# Mutating a minibinder against a Mesorhizobium DUF995 protein

The target is a DUF995 domain-containing protein from Mesorhizobium, possibly just one domain of it: MFLLALCGQTALSGTAHAAAAKDGRPAGKVIAPAPTAYELQLLYADRTWIWKNGAAFFAQDNRRLQAWTSGQDTTSVAEGRWLVTKDGKMCMELAWRSKGYTGEQHRTCYSHRIQGLNIEQRKDPDGEWYGFKRSPEDPSDEYKKFEAGDTKGAQFEVTRKLVDAKK

The starting design is a minibinder of 77 residues: MDDDEFDFDEDDFSPEEQALRELRRELFLAILFDPDLLTSEDVEEYRVLAVRAERPGNPRENMRELQRLLNRIRRRR

Computed backbone of the complex, before any changes:
Amino acid sequence: MFLLALCGQTALSGTAHAAAAKDGRPAGKVIAPAPTAYELQLLYADRTWIWKNGAAFFAQDNRRLQAWTSGQDTTSVAEGRWLVTKDGKMCMELAWRSKGYTGEQHRTCYSHRIQGLNIEQRKDPDGEWYGFKRSPEDPSDEYKKFEAGDTKGAQFEVTRKLVDAKK
Amino acid sequence: MDDDEFDFDEDDFSPEEQALRELRRELFLAILFDPDLLTSEDVEEYRVLAVRAERPGNPRENMRELQRLLNRIRRRR
């Protein structure tokens, strides 16, 4: 009781709790702290997020987003835009295409929360929370998969040409 | 739309607003990459200032407070 009162009086003590209105009902709970939109922009802009057999580049210019996957059974590219929100989300709005197939635009969002010096991330709506960027660094941080700049742009262009080739 | 995307670039900011953003950037990067320079009180102070600076308010006051914090951190090396 006194600890909660003291935390509540010491400004940002990191005691904010996740809260959500469910189905229009008031939740009554405090939402956990999230990075600001500017902080998220600093984390994502002009960076490449790398995964197995693919990557996404988050351009600062017009918030362009391009991505590719080129594995044994998949060859596809996507183009669209990314955005960040004031409530701690980054969303990718992408239409994926492969040879002979073009998907509809789909929005995929990742939520972020702050615990002390650490940023955690999850894939919305039902992903589990995992370490995104911790201080001190942890080898399992998802942010270790980010590189500054468009480091996989050549691979995107190669993949795009394969996908868009007529024959 | 209502979760309000970040849609501003540097051309939309006054020189004062740009200076505020640079102070925020410097402090945020220090927290991420040089956390030994910050006490737990510094981190708590930074969180308050970051949230305040993201909202409409007094940019001059926000700059003074962020600059004070940055100066304190820099003196610790």

The site centers on a target helix bearing A37, Y38, E39, Q41, L42 and L43. Around it lie strand residues such as L83, V84, I114 and K133, and loop residues such as T36, R63, K86, L117 and S135. The binder meets this surface with two helices and its loops, including an acidic stretch near the N-terminus.

All structures and binding effects here are computed rather than measured, so they may be mistaken. Each variant is built on the running best and compared with it.

## Y46R

Y46, in the binder's second helix, rests against target E39 and hydrogen-bonds to it. What happens with arginine in its place?

Computed binding goes down sharply, and the starting design remains the running best. The variant cannot be placed on the target reliably. Arginine could in principle pair with glutamate, so the result suggests that tyrosine's flat ring and hydroxyl offer a fit that opposite charge cannot replace.

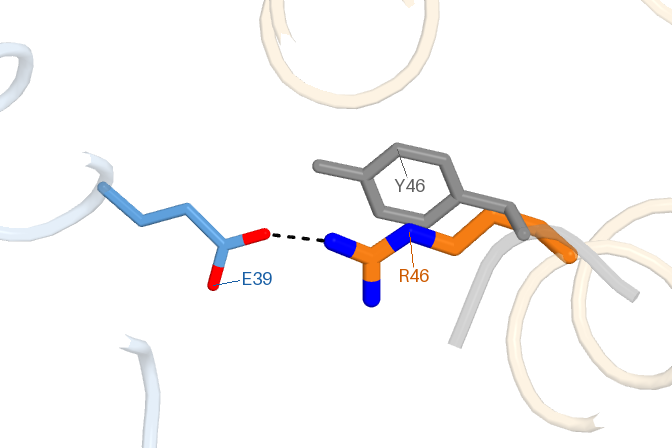
Y46R beside target E39, with the old side chain in gray, the new one in orange and the target in blue. Dashes in these pictures mark polar contacts in a single prediction; the discussion ignores those that don't recur across predictions.

## E5Q and Y46E

Binder E5, in the N-terminal loop, lies against target R63 and L83 and forms a salt bridge with R63. How does the design fare with glutamine there and glutamate replacing Y46, the partner of target E39?

The pair is computed to be unfavorable and is dropped. Q5 keeps only the L83 contact, E46 brings a negative charge close to E39, and binder E54 loses its hydrogen bonds to the backbone of target A37 and Y38. Charge repulsion and the missing salt bridge are both plausible causes, but their shares cannot be separated.

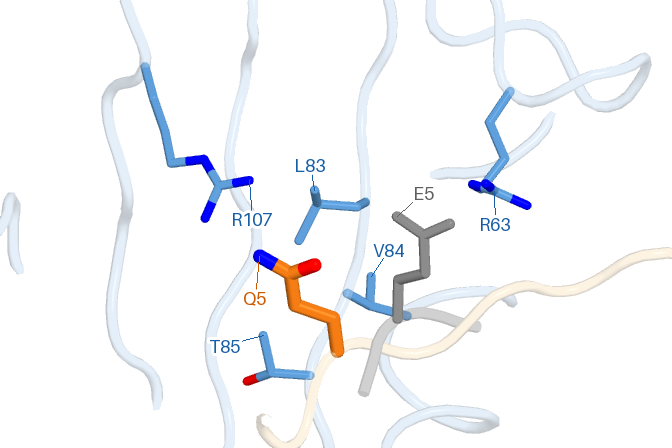
E5Q with target R63, L83, V84, T85 and R107.

## E44V and R47V

In the binder's second helix, E44 touches target L12, while R47 forms a salt bridge with target E39 and leans on I114. What does valine at both positions do?

This variant is far inferior by the score and is set aside. No dependable bound arrangement emerges. Valine is short, uncharged and poorly suited to helices, so lost reach or a weakened helix could be responsible, at either position.

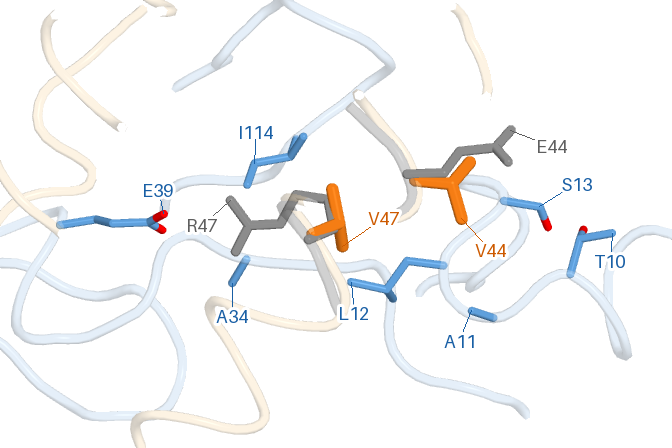
R47V and E44V laid onto the earlier design's pose, near target L12, A34, E39 and I114.

## D4N

Binder D4, in the N-terminal loop, only grazes target V84, T85 and K86. Does it matter if this acid becomes an amide?

The mutation is predicted to be beneficial, and D4N joins the running best. N4 makes a backbone-to-backbone hydrogen bond with K86. Because that bond does not involve the side chain, the effect is probably indirect: removing a charge from a very acidic loop may help it settle near target D87.

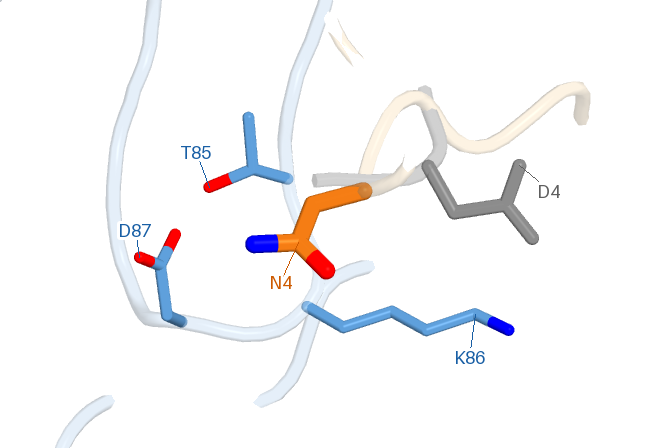
D4N with target T85, K86 and D87.

## P35L

Binder P35 sits in the loop between the helices, against target S135. What follows from swapping it for leucine?

The effect is predicted to be strongly deleterious, so proline stays. The model finds no trustworthy placement for this variant. Proline restricts the backbone, and it may hold the turn in a shape that presents both helices to the target.

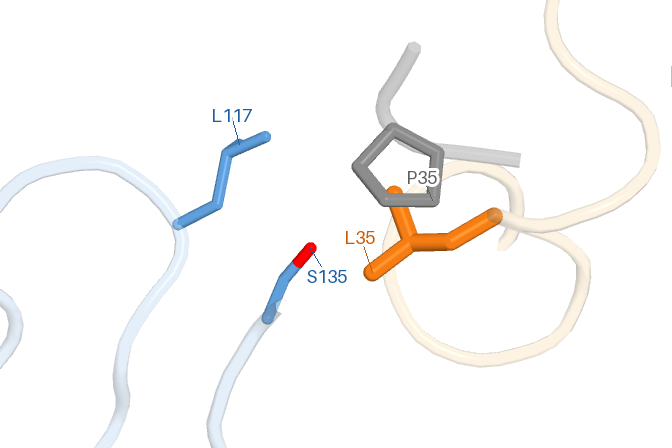
P35L with target L117 and S135.

## F28Y

F28, in the binder's first helix, nestles against target E39, L42 and L43. What is the effect of adding a hydroxyl to its ring?

Computed binding falls steeply, and the mutation is discarded. Y28 touches the same residues, while binder F8 shifts from target R63 to V84. These contacts do not explain so large a loss. One possibility is that the hydroxyl is costly to bury beside the leucines without a good hydrogen-bond partner.

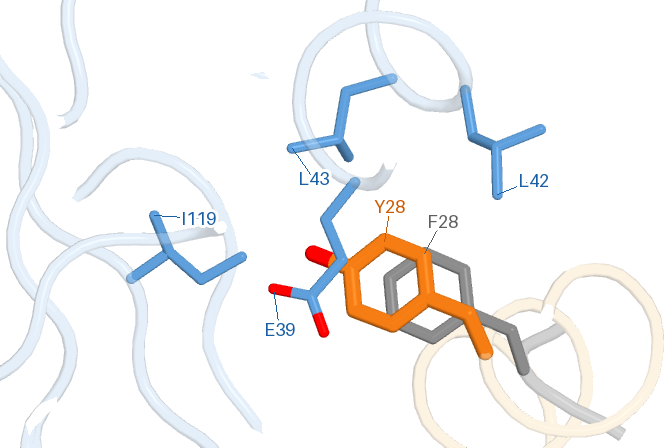
F28Y with target E39, L42, L43 and I119.

## P35F and E54N

Binder E54, in the second helix, lies against target T36 and A37 and hydrogen-bonds to T36 and the backbone of A37 and Y38. How does asparagine do there, together with phenylalanine replacing P35 next to target S135?

The combination is computed to be highly unfavorable and is not kept. Its position on the target is uncertain. Glutamate suits the exposed backbone NH groups at the start of a helix, and asparagine is shorter and neutral. Still, replacing P35 alone already carries a large predicted cost, so the part played by E54N is unknown.

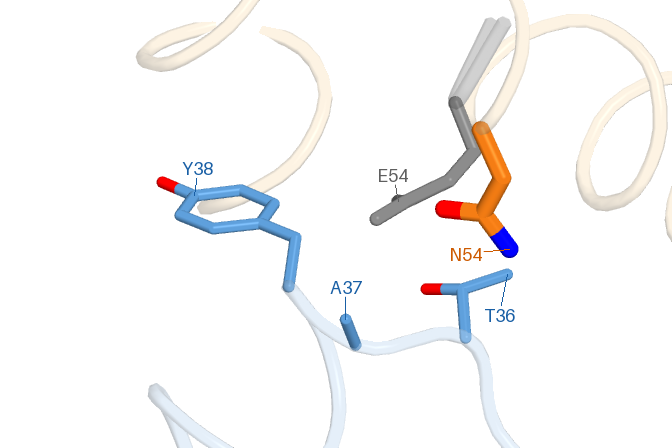
E54N laid onto the earlier design's pose, with target T36, A37 and Y38.

## F8M and V51L

Binder F8, in the N-terminal loop, rests on target Q41 and R63, and V51, in the second helix, just brushes target T36. What comes of methionine at 8 and leucine at 51?

The variant is inferior by the score, leaving the running best unchanged. M8 has no lasting hold on the target, and L51 still only brushes T36. Binder R47 trades its I114 contact for a hydrogen bond to the backbone of target A34. Losing the aromatic ring is a plausible cause, though neither mutation is tested alone.

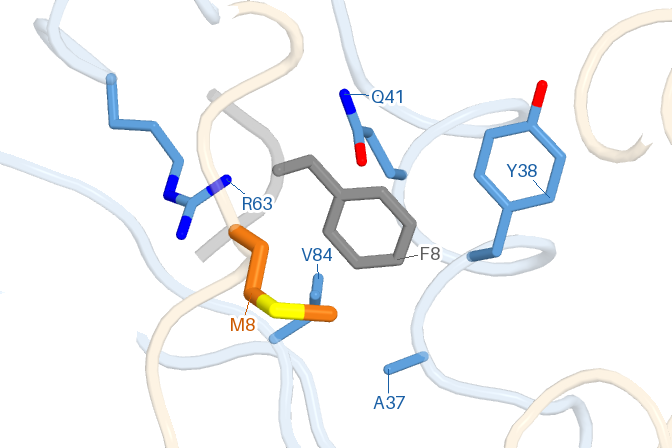
F8M with target A37, Y38, Q41, R63 and V84.

## I31K

I31, in the binder's first helix, makes only glancing contact with target L117 and S135. How does lysine fare here?

It is predicted to be very deleterious, and isoleucine is retained. No reliable complex is obtained. Such light contacts hardly account for the result, but a charge may be unwelcome beside L117, or isoleucine may support the binder's own fold.

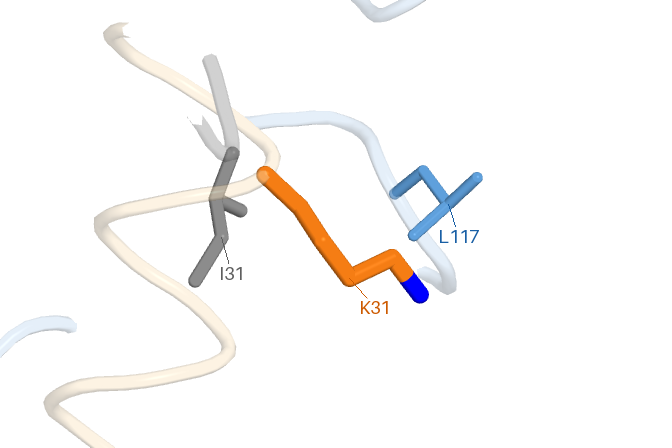
I31K beside target L117.

## R47A

Binder R47 reaches from the second helix to target E39 and I114. What if it alone is trimmed to alanine?

Computed binding drops a long way, so R47 stays. The variant has no well-defined position on the target. Alanine is comfortable in helices, which points to the loss of arginine's long, polar side chain. That loss could also account for the result with E44V and R47V.

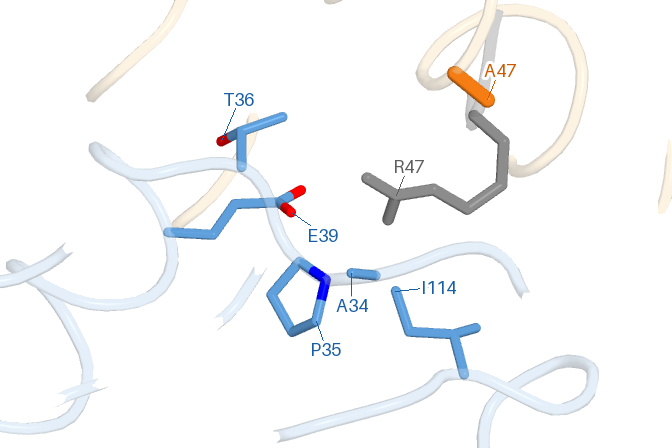
R47A laid onto the earlier design's pose, with target A34, P35, T36, E39 and I114.

## R25F

R25, in the binder's first helix, lies along target L42. How does phenylalanine compare?

By the score it is much inferior, and it is not carried forward. The model cannot settle on a bound arrangement. Although a ring seems a natural neighbor for leucine, arginine may fit better because its flexible stem can cover L42 while its charged tip stays in water.

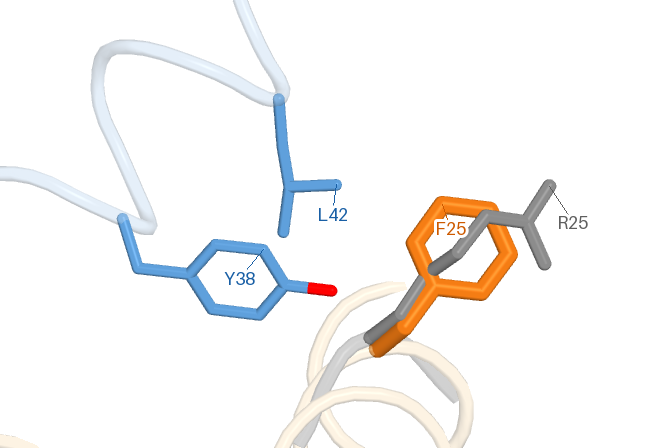
R25F laid onto the earlier design's pose, with target Y38 and L42.

## N4Q

Binder N4 shares a backbone hydrogen bond with target K86. What does lengthening it to glutamine do?

The mutation is predicted to be neutral, and N4 remains. Q4 only skims T85 and K86, and binder F8 loses contact with target R63. Since the backbone bond disappears at no clear cost, the advantage of N4 over aspartate more likely comes from removing the negative charge, which both amides do.

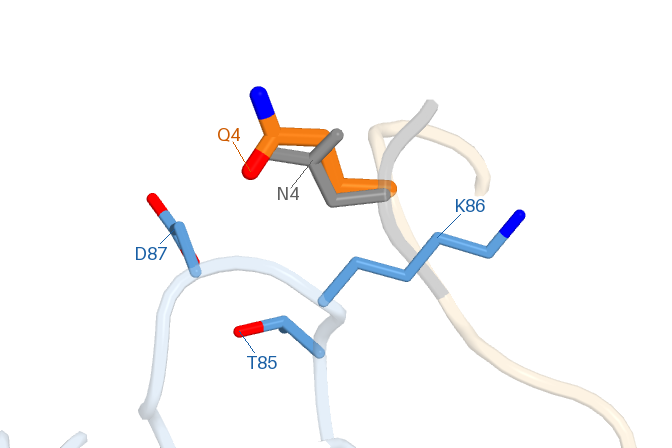
N4Q with target T85, K86 and D87.

## I31L and V51R

Binder I31 lightly touches target L117 and S135, and binder V51 lightly touches target T36. What happens with leucine at 31 and arginine at 51?

Computed binding goes up, and both mutations enter the running best. L31 stays at the margin, whereas R51 lies against T36 and hydrogen-bonds to the backbone of target A34 and K86. Binder R47 gives up its salt bridge with E39 and bonds to the backbone of target G116.

Arginine can reach backbone carbonyls that valine and leucine cannot, making R51 the likelier contributor, though no variant isolates it. The shift of R47 also suggests that its value extends beyond the salt bridge.

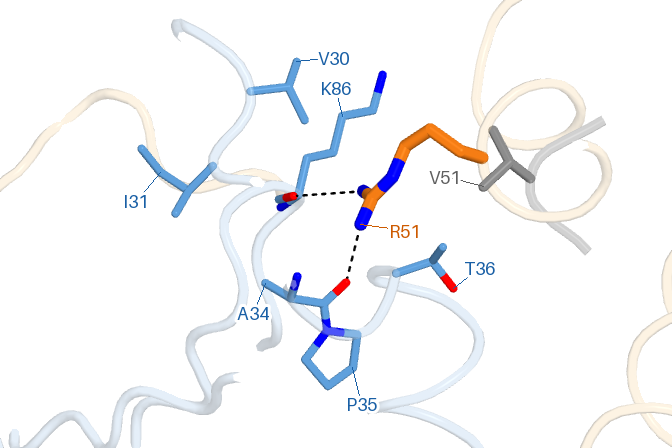
V51R with target A34, P35, T36 and K86.

## R21Y

R21, in the binder's first helix, sits against target Y38, bonds to it through the binder's backbone, and also hydrogen-bonds to target Q41. What difference does tyrosine make?

The variant is about level by the score, so R21 is kept. Y21 preserves both interactions with Y38 and loses the bond to Q41. Covering Y38 appears to matter more than that bond, and either large side chain can do it.

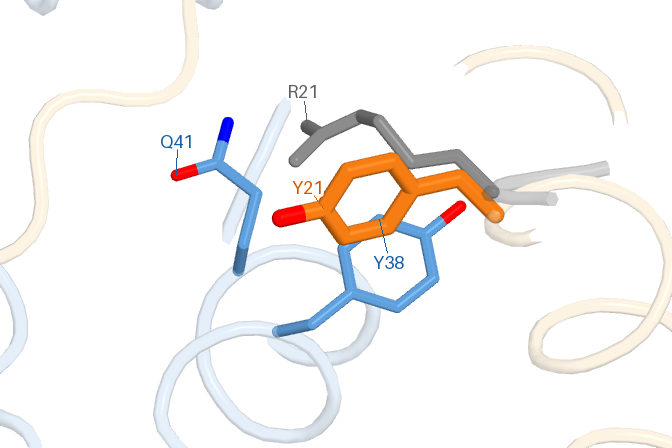
R21Y with target Y38 and Q41.

## R24Q and L29F

In the binder's first helix, R24 hydrogen-bonds to target T36 and rests against Y38, while L29 makes no consistent contact with the target. What results from glutamine at 24 and phenylalanine at 29?

Computed binding is essentially unchanged, and neither mutation is adopted. Q24 keeps the Y38 contact but loses the T36 bond, F29 reaches target L42, and binder R21 lets go of target Q41. The new packing may offset the lost bonds, or all these changes may be minor.

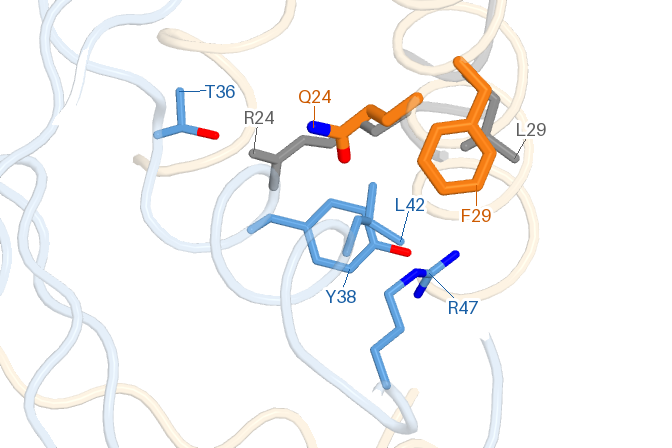
R24Q and L29F with target T36, Y38, L42 and R47.

## What this target wants from a binder

The overall best design carries D4N, I31L and V51R. It is superior to the start by the score, and its interface is predicted with confidence: MDDNEFDFDEDDFSPEEQALRELRRELFLALLFDPDLLTSEDVEEYRVLARRAERPGNPRENMRELQRLLNRIRRRR

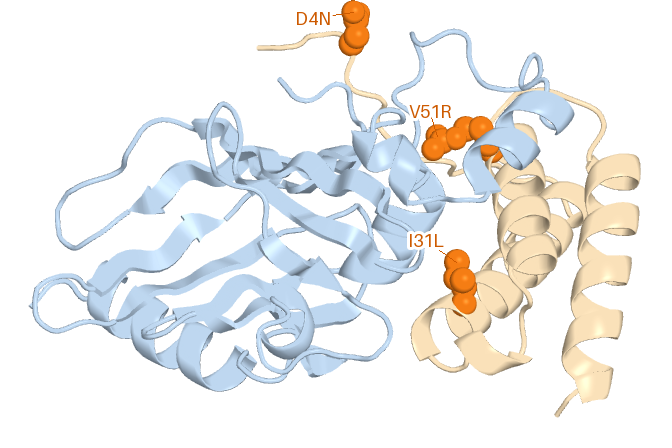
The final complex, with the target in pale blue, the binder in pale orange and the side chains that differ from the start as orange spheres.

The predictions favor a binder that covers the target helix with well-fitted aromatic rings: phenylalanine at 28 against L42 and L43, and tyrosine at 46 bonding to E39. Long arginines are favored around them, at binder position 25 over target L42, at 47 beside I114 and G116, and probably at 51, reaching the backbone of A34 and K86. Binder E54, which caps the start of the target helix, and F8, against target Q41 and V84, look worth keeping, though both are changed only in pairs.

Away from the main contacts, the predictions favor proline at binder position 35, a nonpolar residue at 31 and a neutral amide at 4. Position 21 accepts arginine or tyrosine over target Y38, and 24 and 29 tolerate the paired change tried.

The changes to avoid, by these predictions, are a hydroxyl on ring 28, a charged replacement for Y46, lysine at 31, phenylalanine at 25, a short side chain at 47 and loss of the proline at 35.